# Side-chain edits at the interface between an antibody Fv and EspC

The starting design is an antibody Fv that sits against a mostly helical surface of EspC, a virulence factor exported by the type VII (ESX) secretion system of actinomycetes. All structures and binding changes described here are computational predictions, not experimental observations.

Target sequence: MVHQGKEFGVDLYELEKVAKVDFPVIAADYADAIGSCERLRSDLAQVLQRPEQFGGGTLGPVYQAYLELHDTVTGYLKETKTNLDDTAAALDRAASRYAETDEVARDELHRRAQSDPELSGKI

Starting design: VH: EVQLVQSGAEVKKPGESLKISCKGSGYTSTRYYIGWVRQMPGKGLEWMGDIIPSDSKIYYSEKFKVQVTISADKSISTAYLQWSSLKASDTAMYYCARLSNGGGLALYYWGQGTLVTVSS VL: DIVMTQTPLSLSVTPGQPASISCRSSQSLFLLILGNKLHWYLQKPGQSPQLLIYEASNRAEGVPDRFSGSGSGTDFTLKISRVEAEDVGVYYCMQALGISDTFGQGTKVEIK

The two are predicted to dock like this:
């Protein structure tokens, strides 16, 4: 079913808000979590290092298993943030392309965006 | 009746520049996207990018972003695809197409194609 | 980029028999507001591509009703209820949702 006109402009405004506000907010939370994981990763050898009187070096199989789990979780966080960023860019592109081919929808999108502090100046 | 007419076939040498055109007729609005699609000999279709002449807003495929320049002159309903320095690997058929308004961003109207041959 | 995978890549059909082409995307192409951004094109020998089906299931103007599209999300199918000689060519699916539009590899349909 094809959407057009003023109602479609409202839908496009909602889509731009998801793309330019909601997803970036969530992606920033992921960036913070990733940063925390990376800081912990750099500290793990110090925290779990075997004392010199017991031969020193790495802490053996339990430590290695923990690092693998940690790195896996960090990888999932990074992948998710990338997917959020890519999805936001794709949604913004789709909304922009539709708005440029339907003047009534575009005008409604811009009208709502201008009155929205989180989106004003971004459209 | 919407029609897209492309400029004629080109035979070029590596290093030469080229600008091919796609002229639309049968519509008056400048609020439509014109896209470019490459088809290498014996290969499938590849989207290169598109432009909306009213705002000169351009979207590029990442693969082609630094290889070509897309432009338009809305006063004559014409879109352009341009290379600053052709390579032999640019040998292909190049189609332009106009996106449908409100119809899912489909490539609804197609030009006849421009064959570009780049060889020494 | 969203990867589009077509199967089969080649199809030989007896005239009058049905044909079915599958297209799978690496990501969902469905958005509630925008629908399924999946289109089907036919390129007959020596011709420019032509739009057959837009938004998964809508026939373009002038396309015979023996062509139908179905599917949603990641799995889409183009069906030809009875293949005719004029249907010979390469069929492409294309997604129009991602940052870049992308085509499937194409399915060559021939009459045997």
């Amino acid at each position: 079913m094809v959407h057009q006109g003023k109602e479609f402009g409202v839908d496009l405004y909602e889509l731009e808000k998801v793309a330019k506000v909601d997803f970036p907010v969530i992606a920033a939370d992921y960036a913070d979590a990733i940063g925390s994981c990376e800081r912990l990763r750099s500290d793990l050898a110090q925290v779990l290092q075997r004392p010199e009187q017991f031969g020193g070096g790495t802490l053996g199989p339990v430590y290695q298993a923990y690092l693998e789990l940690h790195d896996t979780v960090t990888g999932y966080l990074k992948e998710t943030k990338t997917n959020l960023d890519d999805t936001a860019a794709a949604l913004d592109r789709a909304a922009s392309r539709y708005a440029e081919t339907d003047e009534v929808a575009r005008d409604e999108l811009h009208r709502r965006a201008q009155s929205d502090p989180e989106l004003s100046g971004k459209i | 009746e919407v029609q897209l007419v492309q400029s004629g076939a080109e035979v070029k040498k590596p290093g030469e520049s080229l600008k091919i055109s796609c002229k639309g007729s049968g519509y008056t609005s400048t609020r439509y996207y014109i896209g470019w699609v490459r088809q290498m000999p014996g290969k499938g279709l590849e989207w290169m990018g598109d432009i909306i002449p009213s705002d000169s807003k351009i979207y590029y495929s990442e693969k082609f972003k630094v290889q070509v320049t897309i432009s338009a002159d809305k006063s004559i309903s014409t879109a352009y695809l341009q290379w600053s320095s052709l390579k032999a690997s640019d040998t292909a058929m190049y189609y332009c197409a106009r996106l449908s308004n409100g119809g899912g961003l489909a490539l609804y109207y197609w030009g006849q194609g421009t064959l570009v041959t780049v060889s020494s | 980029d969203i990867v589009m995978t077509q199967t089969p890549l080649s199809l030989s059909v007896t005239p009058g028999q049905p044909a079915s082409i599958s297209c799978r995307s690496s990501q969902s192409l469905f958005l509630l507001i925008l629908g399924n951004k999946l289109h089907w094109y036919l390129q007959k020998p020596g011709q420019s591509p032509q739009l057959l089906i837009y938004e998964a299931s809508n026939r373009a103007e002038g396309v015979p009703d023996r062509f139908s599209g179905s599917g949603s999300g990641t799995d889409f199918t183009l069906k030809i209820s009875r293949v005719e000689a004029e249907d010979v060519g390469v069929y492409y699916c294309m997604q129009a949702l991602g940052i870049s539009d992308t085509f499937g590899q194409g399915t060559k349909v021939e009459i045997k």

Numbering runs sequentially along each chain rather than by an antibody scheme, and binder residues are always marked heavy or light.

Light CDR3 holds the target arginines R93 and R97: light D101 forms salt bridges with both, and the backbones of light G98 and light I99 hydrogen-bond to R93. Light CDR1 covers a hydrophobic patch, with light L34 against target F8, L15 and Y98. Heavy L105 rests on target R97 and Y98, while heavy CDR1 and CDR2 gather around target E100. Each design below is built on, and compared with, the best one so far, called the template.

## 1. Heavy N101Y and heavy G102V

As a variant of the starting design, heavy N101Y with heavy G102V is a weaker predicted binder of EspC. Both original CDR3 residues only graze target T101, and the glycine also brushes target V2. The variant has no reliable pose, so its contacts are unknown. The loop may lack room for larger side chains or need the flexibility of glycine. Neither edit is kept.

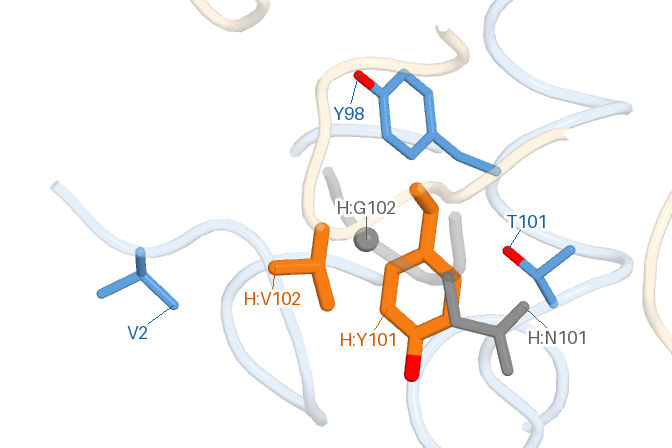
Heavy N101Y and heavy G102V near target V2, Y98 and T101, with old side chains in gray, new ones in orange and target residues in blue. The close-ups each come from a single predicted structure, whose polar contacts are dashed; only those that persist from model to model count as bonds in the text.

## 2. Light L31R and light I33L

After light L31R and light I33L, predicted binding deteriorates. In the template, light L31 lies against target L91 and light I33 against target D11; the variant cannot be placed with confidence. A charged arginine is plausibly a poor neighbor for a leucine, although the isoleucine edit may also contribute. The template stands.

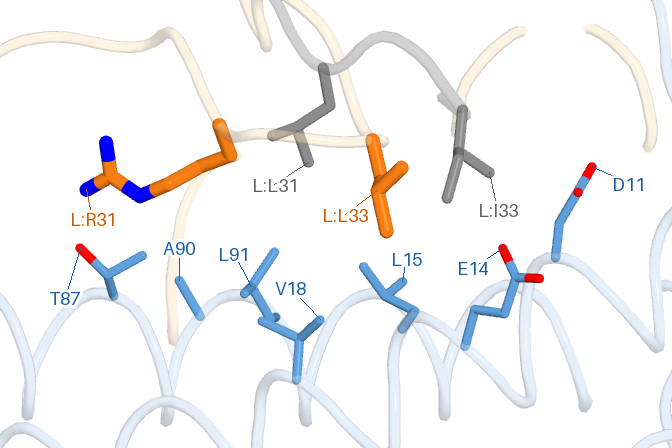
Light L31R and light I33L beside target D11, L15, A90 and L91.

## 3. Heavy Y33R and heavy D55Q

Carrying heavy Y33R and heavy D55Q, the Fv is predicted to bind worse than the template. Heavy Y33 spreads across target R97, E100 and T101, while heavy D55 sits near the like charge of E100. The new contacts are uncertain. Glutamine should relieve that repulsion, but losing the ring and placing a positive charge near target R97 may cost more. Both edits are dropped.

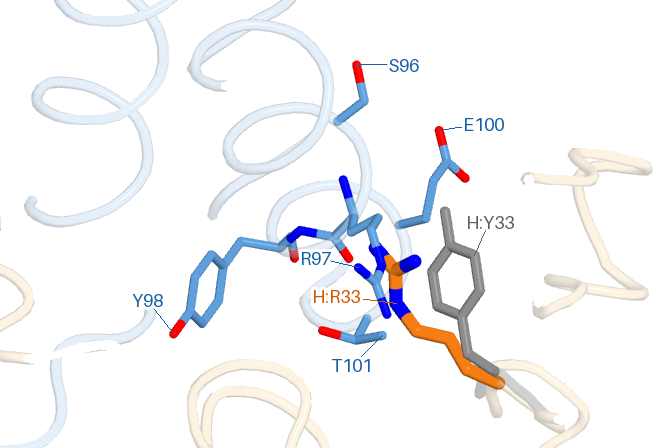
Heavy Y33R, with the variant laid onto the template's pose, near target R97, E100 and T101.

## 4. Light L34F and light K37Q

Per the model, light L34F with light K37Q probably boosts affinity for EspC. The phenylalanine keeps the leucine's contacts with target F8, L15 and Y98 and extends to L12 and A94. Light K37 hydrogen-bonds to target Y98 and leans on it, whereas the glutamine hardly reaches it in this pose.

Elsewhere, heavy L105 gains target A94 and light I33 gains target F8. Heavy D55 is no longer close to target E100, and light L31 leaves target L91. Fuller coverage of the hydrophobic patch by the ring is a likely explanation, though neither edit is tested alone. This design becomes the template.

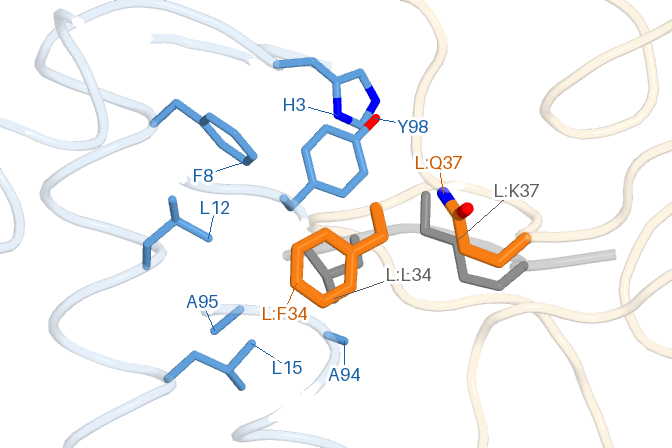
Light L34F and light K37Q with target F8, L12, L15, A94 and Y98.

## 5. Light E55R and light S100P

Light E55R and light S100P together are expected to weaken the complex. The glutamate's hydrogen bond to target Y98 gives way to a marginal contact from arginine, and proline loses the serine's faint contact with target R93. The pose shifts: light CDR1 and CDR3 gain some packing, but heavy W47 separates from target R93 and heavy L105 from target A94. The lost hydrogen bond or a stiffened light CDR3 could be responsible. The edits are not retained.

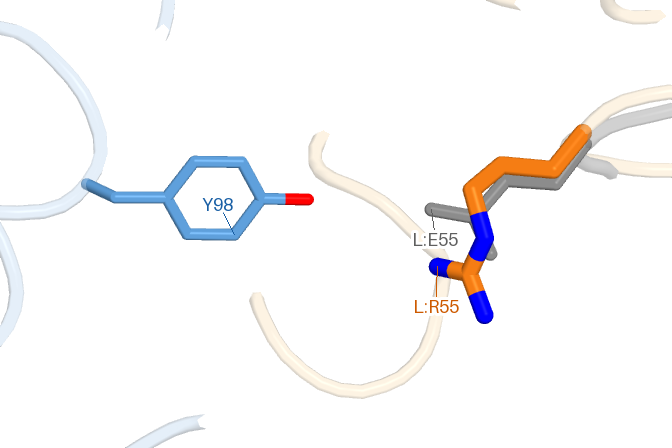
Light E55R next to target Y98, with the template laid onto the new pose.

## 6. Heavy Y59N and light D101E

The variant with heavy Y59N and light D101E is a far weaker predicted binder than the template. Both positions serve target R93: heavy Y59 lies against it, and light D101 pairs with it and with target R97. No dependable pose emerges for the variant. Glutamate preserves the charge, so its extra length, the loss of the tyrosine ring, or both may disturb this site. The template is unchanged.

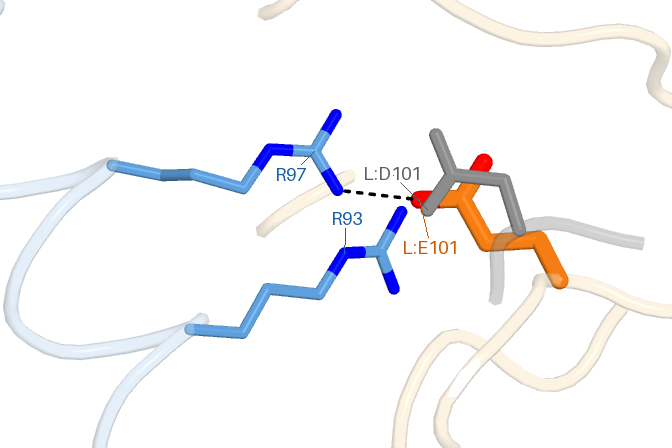
Light D101E with target R93 and R97.

## 7. Heavy R31D and heavy Y33M

After heavy R31D and heavy Y33M, computed binding remains comparable. Heavy R31 forms a salt bridge with target E100 but also lies against the like-charged target R106. Aspartate only skims E100, so the lost attraction and the relieved repulsion may cancel. Methionine meets target R97 as the tyrosine does, suggesting that this contact does not need a ring. With no clear gain, the template stays.

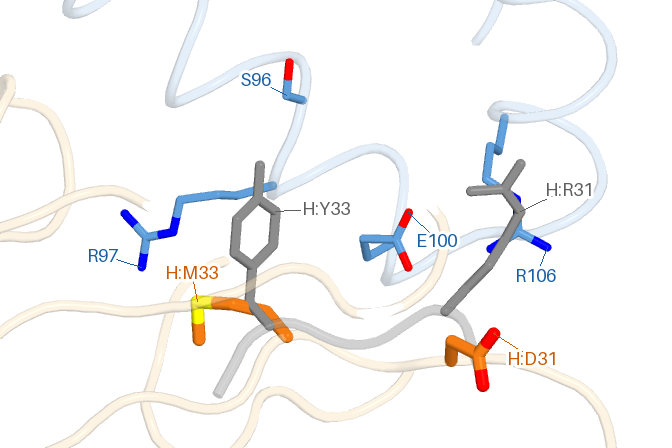
Heavy R31D and heavy Y33M near target S96, R97, E100 and R106.

## 8. Heavy L105Y

Carrying heavy L105Y, the Fv binds worse than the template in the model. Leucine nestles among target A94, R97 and Y98, whereas tyrosine retains only Y98. This single edit suggests that a compact, branched side chain fits this stretch of helix better than a long ring with a polar tip. The leucine is kept.

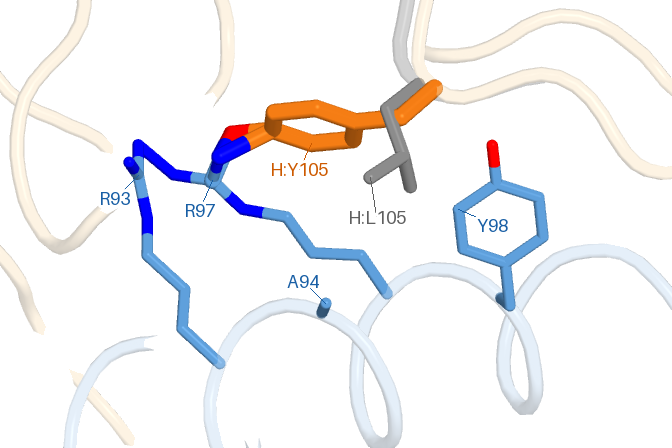
Heavy L105Y beside target R93, A94, R97 and Y98.

## 9. Heavy Y59Q and heavy L105Q

According to the model, heavy Y59Q with heavy L105Q probably lowers affinity. Heavy Q59 keeps only a trace of the tyrosine's contact with target R93. Heavy Q105 still meets target A94, R97 and Y98, but brings a polar amide to a spot that seems to suit hydrocarbon. Other losses include heavy W47 against target R93 and a hydrogen bond from heavy K57 to target S96. Either edit could account for the decline, and both are discarded.

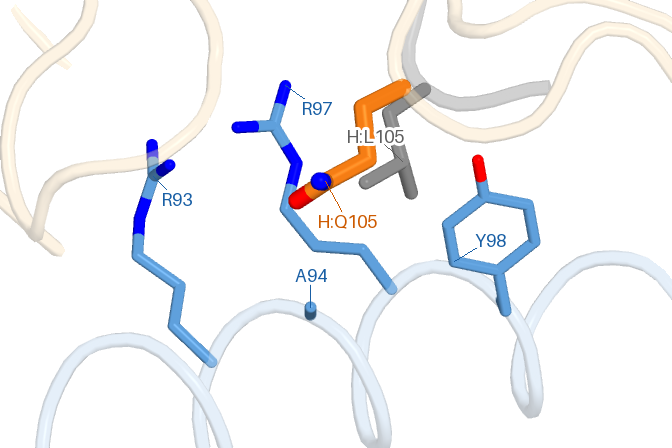
Heavy L105Q beside target R93, A94, R97 and Y98.

## 10. Heavy Y59R and light G98L

Heavy Y59R and light G98L are expected to weaken the complex greatly. In the template, the tyrosine flanks target R93 and the glycine backbone hydrogen-bonds to it. The variant's placement is too uncertain to assign contacts. Arginine could repel target R93, and leucine could crowd a backbone that needs to approach closely. Neither edit goes forward.

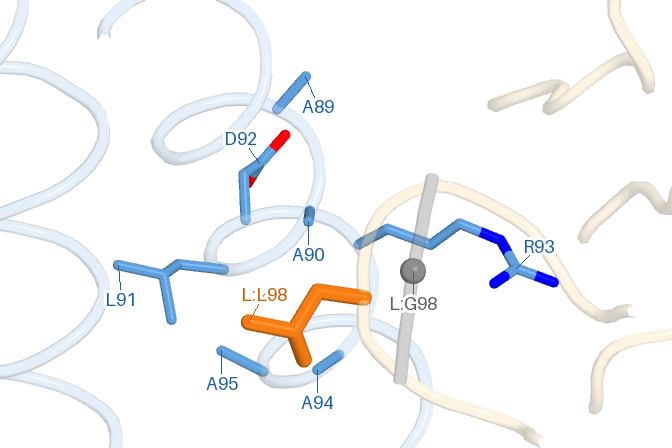
Light G98L, with the variant laid onto the template's pose, along target A89 to A95.

## 11. Heavy G104W and light E55F

As a variant of the template, heavy G104W with light E55F is a weaker modelled binder. Despite its size, tryptophan only brushes target Y98, much as the glycine does. Phenylalanine replaces the glutamate's hydrogen bond to Y98 with packing. The heavy G103 backbone gains a hydrogen bond to target T101, but light I33 loses one to target H3 and heavy L105 comes off target A94. The added rings apparently do not repay what they displace, and the template stands.

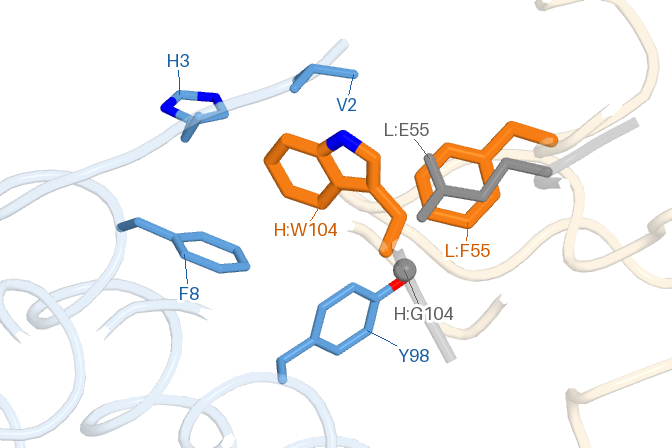
Heavy G104W and light E55F near target V2, H3, F8 and Y98.

## 12. Light D101I

After light D101I, predicted binding deteriorates sharply. Isoleucine cannot form the aspartate's salt bridges to target R93 and R97, and the variant settles into no reliable pose. Because the edit is made alone, it ties the loss to this position, most likely through the missing charge partner for the arginines. The aspartate stays.

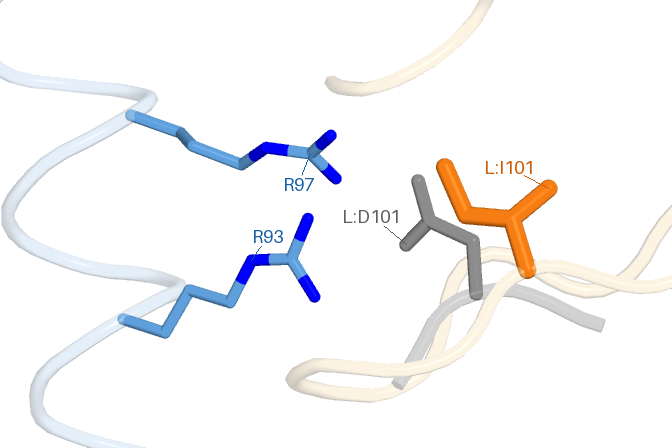
Light D101I with target R93 and R97.

## 13. Heavy P53S

Carrying heavy P53S, the Fv is predicted to bind better than the template. Proline makes no consistent contact with EspC, whereas serine hydrogen-bonds to target E100. Unlike proline, serine has a hydroxyl and a backbone NH, either of which can donate to a carboxylate. The new bond appears to outweigh a lost contact between light I33 and target L15. This design becomes the template.

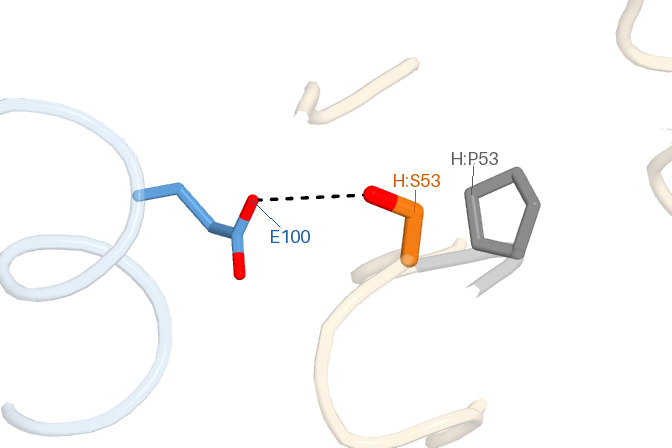
Heavy P53S next to target E100.

## 14. Heavy S54Y and light D101Q

Per the model, heavy S54Y with light D101Q probably lowers affinity by a wide margin. Tyrosine keeps the backbone hydrogen bond to target E100 and loses the serine's side-chain bond, but packs broadly against target S96, A99, E100, R106 and I123. Glutamine gives up the salt bridges to target R93 and R97 and scarcely contacts R97. Heavy K57 also loses its salt bridge to target D92. In light of design 12, the missing charge is the likelier cause, and the added packing does not make up for it. Both edits are dropped.

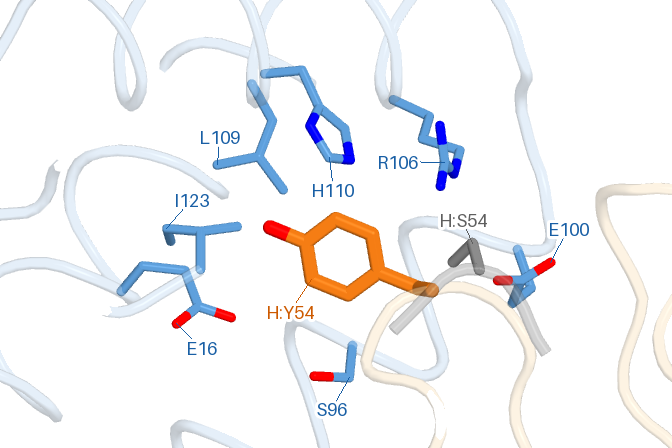
Heavy S54Y among target S96, E100, R106 and I123.

## 15. Light I33S and light S100T

Light I33S and light S100T together are expected to strengthen the complex. Isoleucine rests on target F8 and D11, while the smaller serine only grazes target M1, H3 and D11. Light T100, like the serine it replaces, has little contact with target R93.

These direct contacts do not explain the gain. Nearby, light F34 trades target A94 for D11, and light E55 gains a hydrogen bond to target H3, so the benefit may come from neighbors settling differently. Both edits are carried forward.

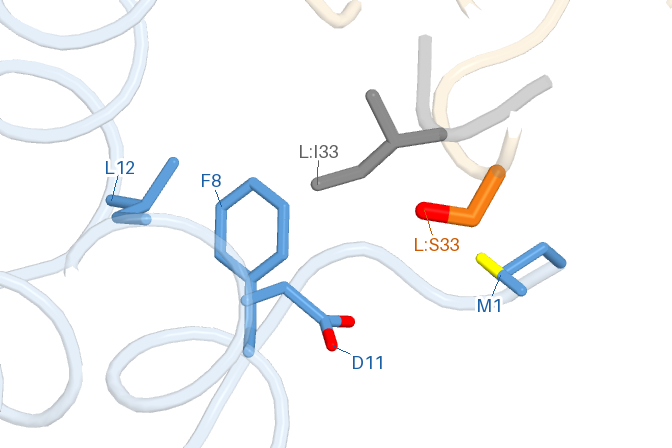
Light I33S near target M1, F8, D11 and L12.

## Overall comparison

Design 15 is the best of the series, with far better predicted binding than the start and a moderately confident interface. It carries heavy P53S and light I33S, L34F, K37Q and S100T.

Final design: VH: EVQLVQSGAEVKKPGESLKISCKGSGYTSTRYYIGWVRQMPGKGLEWMGDIISSDSKIYYSEKFKVQVTISADKSISTAYLQWSSLKASDTAMYYCARLSNGGGLALYYWGQGTLVTVSS VL: DIVMTQTPLSLSVTPGQPASISCRSSQSLFLLSFGNQLHWYLQKPGQSPQLLIYEASNRAEGVPDRFSGSGSGTDFTLKISRVEAEDVGVYYCMQALGITDTFGQGTKVEIK

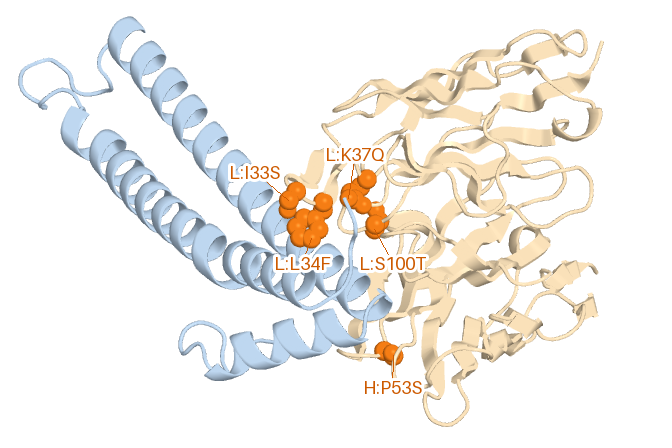
The whole final complex, with EspC in pale blue, the Fv in pale orange and side chains that differ from the start as orange spheres.

## What EspC wants from a binder

Above all, the predictions favor keeping light D101 paired with target R93 and R97. Every design that replaces this aspartate fares far worse, although only the isoleucine is tested alone. In the final complex, heavy D50 adds a salt bridge to R93, the rings of heavy W47 and heavy Y59 flank it, and the light CDR3 backbone hydrogen-bonds to both arginines.

On the hydrophobic surface, the favored designs have an aromatic light F34 over target F8, L12, L15 and Y98, and a compact heavy L105 against target A94, R97 and Y98. Polar partners complete the site: light Q37 and light E55 hydrogen-bond to target Y98 in the final pose, and the small donors heavy S53 and heavy S54 engage target E100. Heavy positions 31 and 33 tolerate some change, and light position 33 need not be hydrophobic.

The predictions argue against removing the acid at light 101 or putting tyrosine at heavy 105. Less firmly, since the evidence comes from paired edits, they disfavor new positive charge beside target R93 and R97, loss of the ring at heavy 59, and bulky replacements for the CDR3 glycines tested in either chain.